# Nanobody substitutions against a pyridoxamine 5'-phosphate oxidase domain protein

The target was a pyridoxamine 5'-phosphate oxidase N-terminal domain-containing protein from Actinomycetes.

Target sequence: MAGLEQLGSEKYALLTTFRRDGRAVATPLWVVPDGSGLGFWTVADSGKVKRIRNSGRVTVAPCDMRGKPTGEPVEATARIGDQADFQRVAGTLKKKYGLMGRLTVLGSRLRRGADGTVVVLVS

Starting nanobody, numbered sequentially along the chain: EVQLLESGGGEVQPGGSLRLSCAASGFDLGIYDLSWYRQAPGKQREWVSEISVTSETAYAESVKGRFTISRDNAKNTLYLQMSSLRAEDTAVYYCAKYQETPFGEEREHWGQGTLVTVKP

Backbone model:
């Protein structure tokens, strides 16, 4: 079984969320480990966040930076993290992606404010 | 530069079969969620089928068991195999690509369509 945990070592993962009618929507995102699960950082006002608030069902697959899958999807459950989760996952992301990660997080917070982004925890 | 070009439409008898193709140019079809839609005369465009980036498929109830969506990433082409066609399947069929970006933008691009006519 390709484990969810192993995907945390990938640079990118394809996070697939689902509409109420079952239609899939895939987005390539930076991925980081978070315990035995995964963390993602994304824009709060987005379709993927709304879909996760409606249903936590997701799949995660490894992918290249364009979003082309490089392995099989893993079924998982997602939730939107709180403030402490945000600080932990954003910190891991900055360490994993170095200067580019710091610039991306800082730039987005300047444009959107502290509440404009969230983290998604996948287990 | 980005194009989706549908083909394979035509006239067919009830109960017949057609295979629609959607050739993509200017982009890699394999990184998008892909859909077929159709529009009958005087009606709104309706969703028919979807194949996700990871090859999960979904179908509208009215076509389940009769239509099969597939793609060939090497040929950069999306397909819709239609069987057991009925008069109510008469429509212009469109393929579409769909992407939600990391920043929450949702974008759709559509082809020009191919006409399917199922004779009474």
């Amino acid at each position: 079984m390709a484990g969810l945990e192993q995907l945390g070592s990938e640079k990118y993962a394809l996070l697939t969320t689902f509409r109420r009618d079952g239609r899939a929507v895939a987005t390539p995102l930076w991925v980081v480990p978070d315990g035995s699960g995964l963390g993602f950082w994304t824009v709060a006002d987005s379709g993927k966040v709304k879909r996760i608030r409606n249903s936590g069902r997701v799949t995660v697959a490894p992918c290249d930076m364009r979003g082309k899958p490089t392995g099989e999807p893993v079924e998982a459950t997602a939730r939107i993290g709180d403030q402490a989760d945000f600080q932990r996952v954003a910190g891991t992301l900055k360490k994993k992606y170095g200067l580019m990660g710091r610039l991306t997080v800082l730039g987005s917070r300047l444009r959107r404010g502290a509440d404009g982004t969230v983290v998604v925890l996948v287990s | 530069e980005v194009q989706l070009l549908e083909s394979g439409g035509g006239e067919v008898q009830p109960g017949g079969s057609l295979r629609l193709s959607c050739a993509a140019s200017g982009f890699d079809l394999g990184i998008y969620d892909l859909s077929w839609y159709r529009q009958a005369p005087g009606k709104q465009r309706e969703w028919v089928s979807e194949i996700s980036v990871t090859s999960e498929t979904a179908y509208a109830e009215s076509v389940k068991g009769r239509f099969t969506i597939s793609r060939d990433n090497a040929k950069n082409t999306l397909y819709l195999q239609m069987s057991s066609l009925r008069a109510e399947d008469t429509a212009v069929y469109y393929c579409a690509k769909y992407q939600e970006t990391p920043f929450g933008e949702e974008r759709e691009h559509w082809g020009q369509g191919t006409l399917v006519t199922v004779k009474p």

Every structure here was computed, and every binding outcome was inferred from those models rather than measured.

## CDR3 and its neighbours at the interface

Changing binder glutamate 100 to glutamine and glycine 104 to threonine, both in CDR3, gave a poorer predicted binder. Glu100 had formed salt bridges with target Lys48 and Arg51, while Gly104 only grazed target Ser46 and Lys48. The variant could not be placed reliably on the target. Lost charge pairing was a plausible cause, but either substitution could have contributed. The starting design remained the parent, the best design so far, on which the next variant was built.

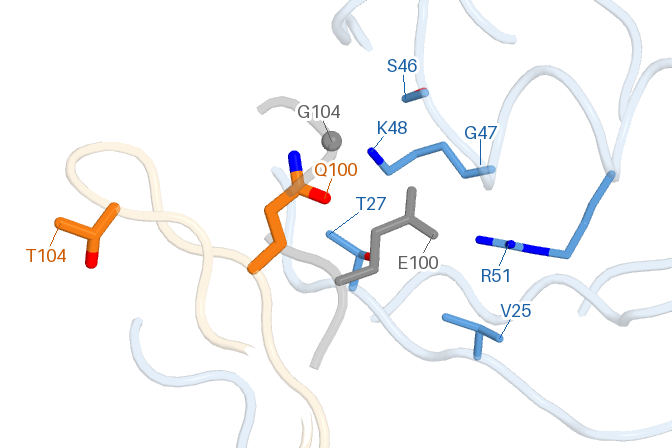
Glutamate 100 to glutamine and glycine 104 to threonine, laid onto the parent's pose, with old side chains gray, new ones orange and target residues, including Ser46, Lys48 and Arg51, blue. Each close-up shows one of several predicted models, with close polar atoms joined by dashes; a bond that most other predictions lack is treated as absent in the text.

Threonine 54 to arginine in CDR2, together with phenylalanine 103 to tyrosine in CDR3, was predicted to be deleterious. Thr54 had rested against target Pro69, and Phe103 against target Val43. Both substitutions brought more polar groups to nonpolar contacts, but the variant's position was uncertain and their effects could not be separated.

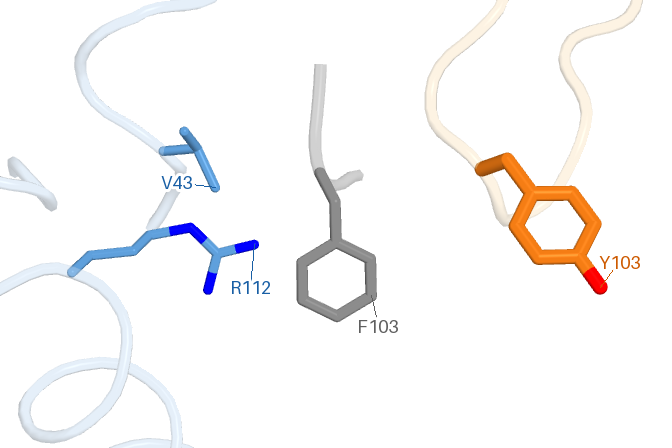
Phenylalanine 103 to tyrosine, laid onto the parent's pose, with target Val43 and Arg112.

A variant combining aspartate 33 to glutamate in CDR1 with tyrosine 98 to valine in CDR3 was a poorer predicted binder. Asp33 had hydrogen-bonded to the backbone of target Ala26, and Tyr98 had covered Val25 on the same target strand. No dependable model of the complex emerged. The longer acid may have overshot its partner, or valine may have fallen short of the surface the ring reached.

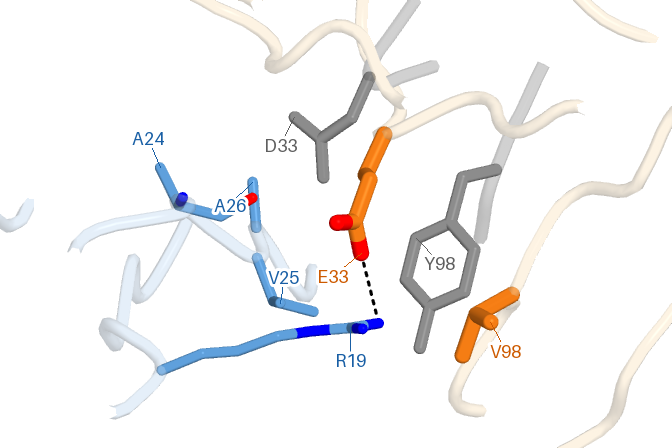
Aspartate 33 to glutamate and tyrosine 98 to valine, with target Ala24, Val25 and Ala26.

Proline 102 to methionine, in CDR3, made a far better predicted binder and gave a new parent. Proline had touched target Thr27 and Leu29. Methionine lay against target Leu29, Trp30 and Trp41, and its backbone kept the hydrogen bond to target Thr42. A long, flexible, sulfur-containing side chain suits aromatic surfaces, so it probably filled a hydrophobic site beyond proline's reach.

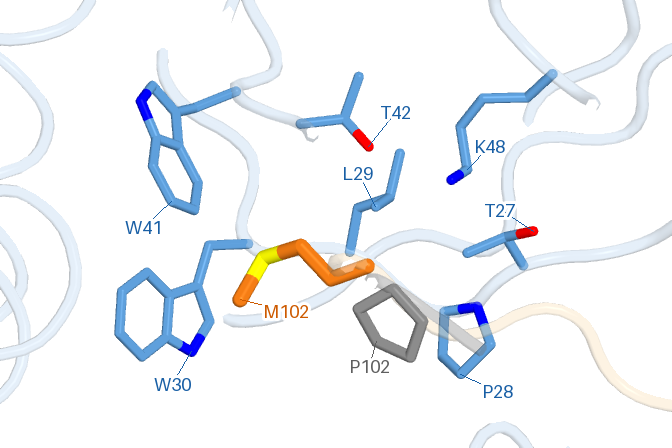
Proline 102 to methionine, with target Leu29, Trp30, Trp41 and Thr42.

## CDR2 near target Pro69 and Pro73

The CDR2 pair of serine 52 to alanine and threonine 54 to valine was predicted to be beneficial, and both were carried forward. Position 52 only brushed target Ala24 before and after, whereas position 54 shifted from target Pro69 to Pro73. Elsewhere, binder Gln99 gained a hydrogen bond to the backbone of target Arg66, and binder Glu56 lost contact with target Phe18. Removing hydroxyl groups may have suited this nonpolar surface, though neither substitution could be credited alone.

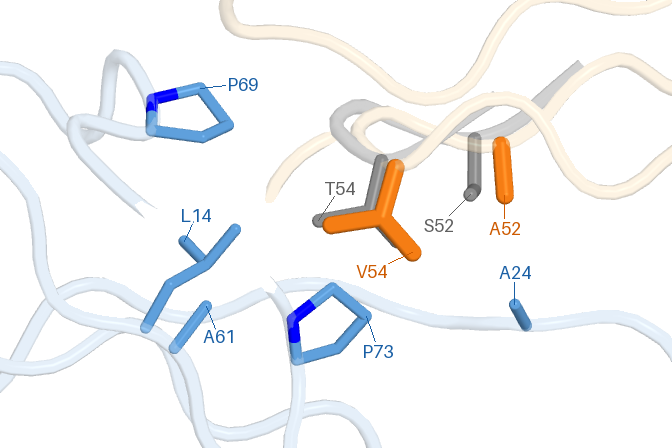
Serine 52 to alanine and threonine 54 to valine, with target Ala24, Pro69 and Pro73.

## CDR1 and CDR3 along the target's basic residues and backbone

On its own, glutamate 100 to glutamine was predicted to be strongly deleterious. Besides its salt bridges, Glu100 had hydrogen-bonded to the backbone of Gly47 and Lys48 in a target helix, and through its own backbone to target Thr27. Glutamine has nearly the same shape but no charge, and it left the binder's placement uncertain. The negative charge therefore appeared central to this position.

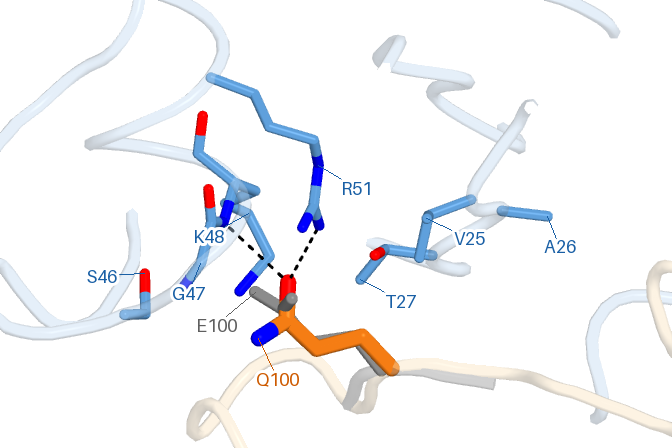
Glutamate 100 to glutamine, with target Thr27, Gly47, Lys48 and Arg51.

Switching isoleucine 31 to glutamate in CDR1 produced a much poorer predicted binder. Isoleucine had lain along the target loop of Arg66, Gly67 and Lys68. Glutamate still touched the basic residues but formed no salt bridge, lost Gly67 and sat near target Asp64. Repulsion and reduced packing probably outweighed any attraction to this basic loop.

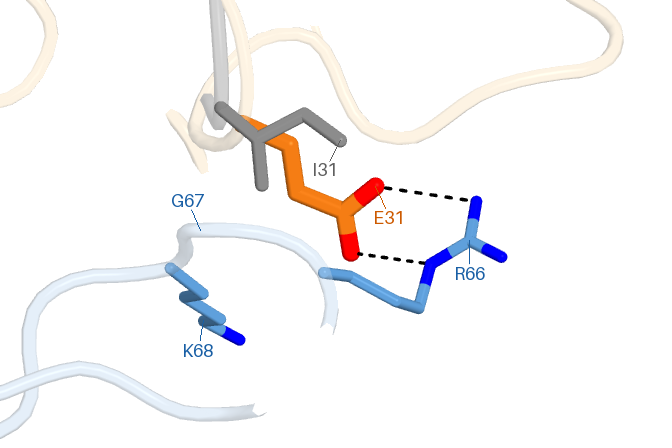
Isoleucine 31 to glutamate, with target Arg66, Gly67 and Lys68.

Threonine 101 to proline, in CDR3, was predicted to be highly deleterious. The backbone of Thr101 had hydrogen-bonded to target Lys48, and the variant had no well-defined binding mode. Proline restricts backbone angles and lacks an amide hydrogen, so it may have distorted the loop.

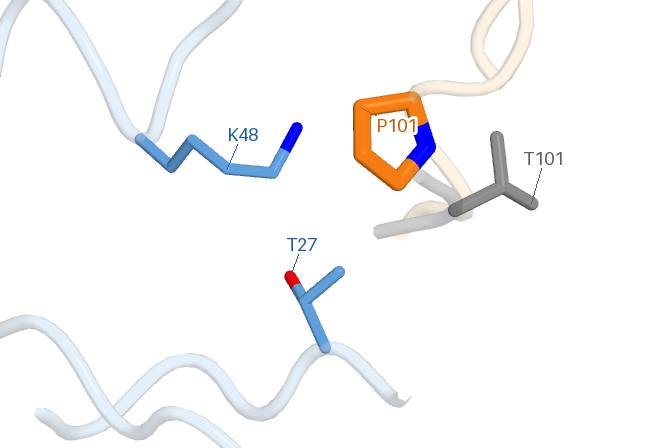
Threonine 101 to proline, laid onto the parent's pose, with target Thr27 and Lys48.

In CDR1, aspartate 33 to proline yielded a far poorer predicted binder. In this parent, Asp33 both touched target Val25 and bonded to the backbone of target Ala26. Proline's side chain cannot make that hydrogen bond, which may explain why the modelled complex became unreliable.

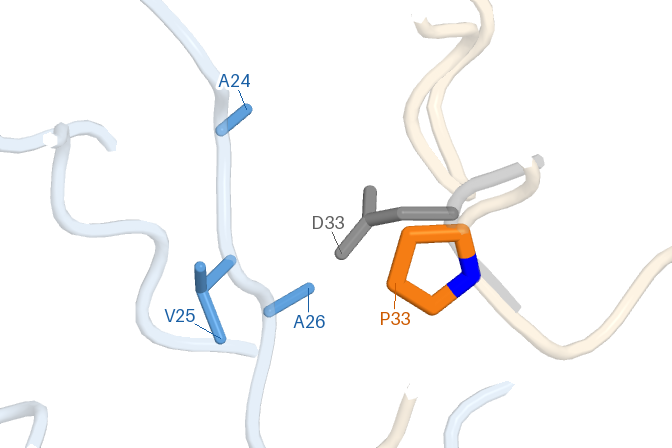
Aspartate 33 to proline, with target Ala24, Val25 and Ala26.

The substitution of threonine 101 to tyrosine gave a much poorer predicted binder. No trustworthy placement was found, and the parent's backbone bond to target Lys48 did not explain why, since tyrosine could in principle keep it. Together with the proline result, this suggested that the loop was sensitive to side-chain shape here.

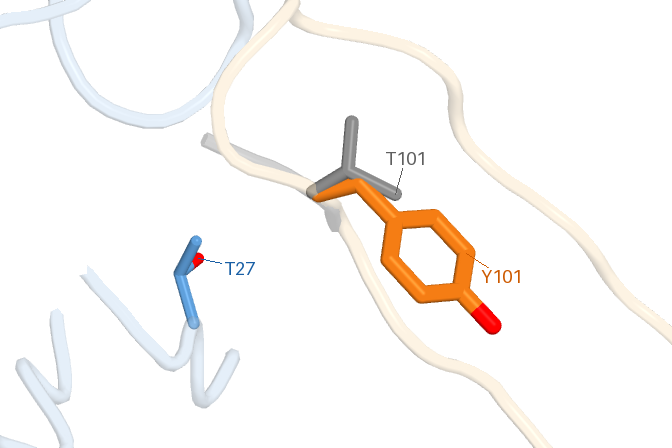
Threonine 101 to tyrosine, with target Thr27.

Aspartate 33 to tyrosine was predicted to be severely deleterious. The model was too uncertain to show whether contacts with target Val25 and Ala26 survived. Tyrosine, proline and glutamate (in a paired substitution) had all fared worse, consistent with a preference for a short hydrogen-bond acceptor against this strand.

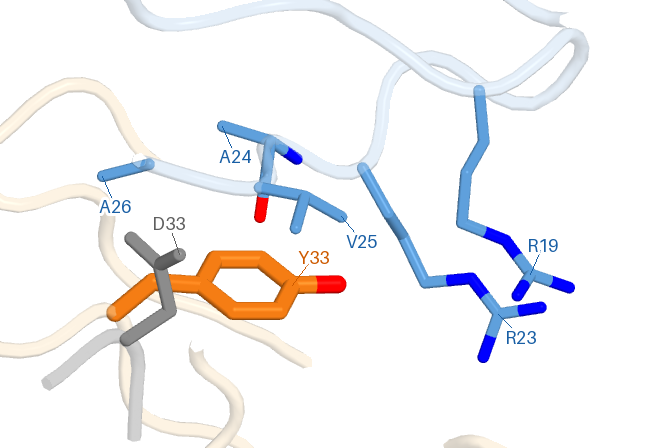
Aspartate 33 to tyrosine, with target Arg19, Arg23, Val25 and Ala26.

Converting glutamine 99 to glutamate in CDR3 made a poorer predicted binder. Gln99 had touched target Pro28 and hydrogen-bonded to the backbone of target Arg66, whereas glutamate held no consistent contact. An amide can donate a hydrogen bond and a carboxylate cannot, so the added charge may have been left without a partner. Binder Glu56 also ceased to sit near target Glu75, but any relief from repulsion was evidently insufficient.

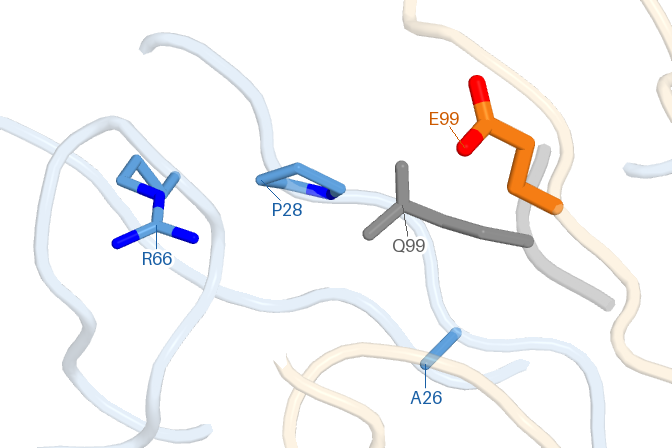
Glutamine 99 to glutamate, with target Ala26, Pro28 and Arg66.

## Nonpolar patches on the target's strands

Valine 53 to threonine, in CDR2, was predicted to be deleterious. Valine had nestled among target Leu14, Ala26 and Pro69, and threonine kept Leu14 and Pro69 but lost Ala26. The side chains are similar in size, so the likely cost was placing a hydroxyl where a methyl group had met nonpolar neighbours.

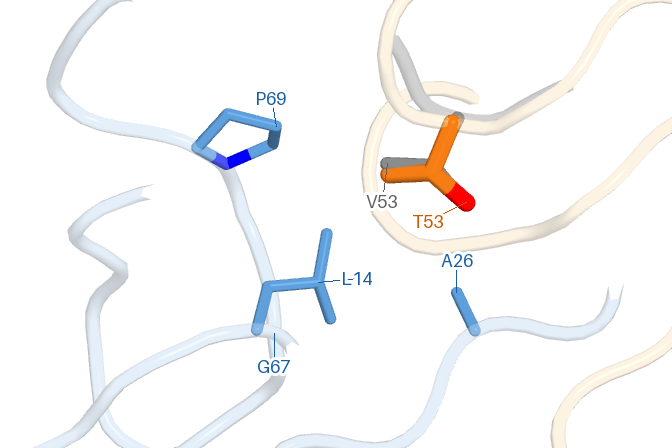
Valine 53 to threonine, with target Leu14, Ala26 and Pro69.

Changing methionine 102 to valine in CDR3 resulted in a far poorer predicted binder. Methionine had spanned target Leu29, Trp30 and Trp41, and the variant could not be positioned with confidence. Hydrophobicity alone seemed insufficient: valine, like proline, was probably too short to reach the tryptophans.

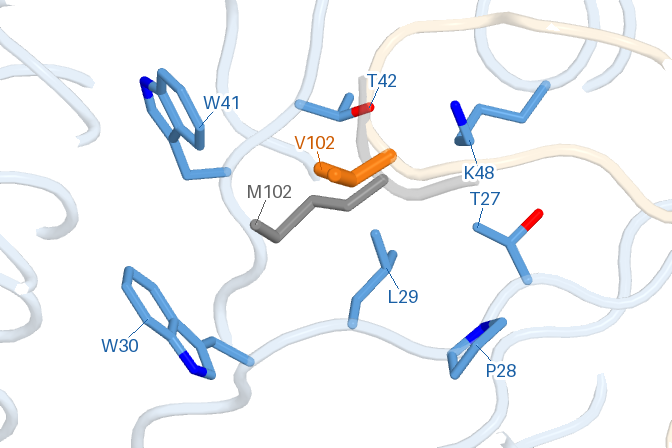
Methionine 102 to valine, with target Leu29, Trp30 and Trp41.

Glutamate 56 to isoleucine, in CDR2, was predicted to be beneficial and was kept. Glutamate had sat near the like charge of target Glu75, while isoleucine leaned on target Phe18, apparently trading repulsion for hydrophobic contact. The improvement came although binder Gln99 lost its contacts with target Pro28 and Arg66. Those contacts thus seemed dispensable, and glutamate at 99 may have suffered mainly from its charge.

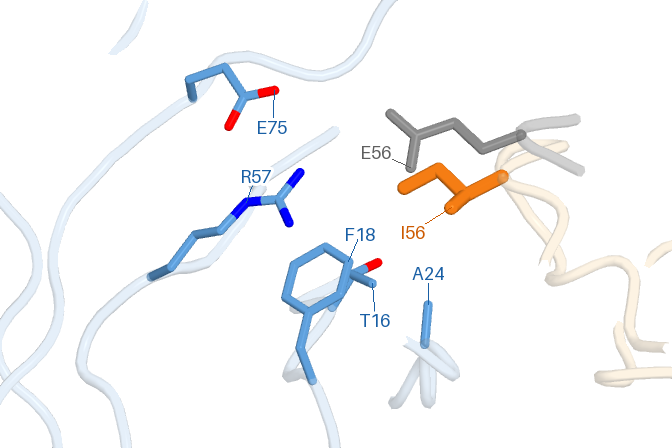
Glutamate 56 to isoleucine, with target Phe18 and Glu75.

## The whole interface

The best design carried proline 102 to methionine, serine 52 to alanine, threonine 54 to valine and glutamate 56 to isoleucine. It was a far better predicted binder than the start, with a confidently modelled interface.

Final sequence: EVQLLESGGGEVQPGGSLRLSCAASGFDLGIYDLSWYRQAPGKQREWVSEIAVVSITAYAESVKGRFTISRDNAKNTLYLQMSSLRAEDTAVYYCAKYQETMFGEEREHWGQGTLVTVKP

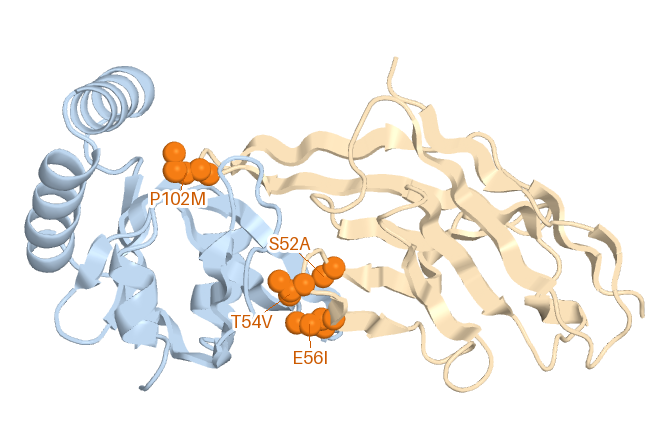
The final complex, with the target pale blue, the binder pale orange and side chains that differ from the start as orange spheres.

In CDR3, the predictions favored a negative charge at binder position 100, facing target Lys48 and Arg51, and a long, flexible hydrophobic side chain at 102, reaching target Trp30 and Trp41. Between them, threonine was preferred at 101. In CDR1, they favored a nonpolar residue at 31 and the short aspartate at 33 against the target backbone. In CDR2, they favored aliphatic side chains at 53 and 56, with Ala52 and Val54 supported only as a pair. Binder Asp28, Trp47, Glu50, Tyr98 and Phe103 also made contacts but were never varied alone.

The predictions disfavored neutralizing position 100, shortening 102, adding polarity at 53, and putting proline or tyrosine at 33 or 101. Despite the target's many basic residues, they also disfavored glutamate at 31, 56 and 99, where it found no salt-bridge partner.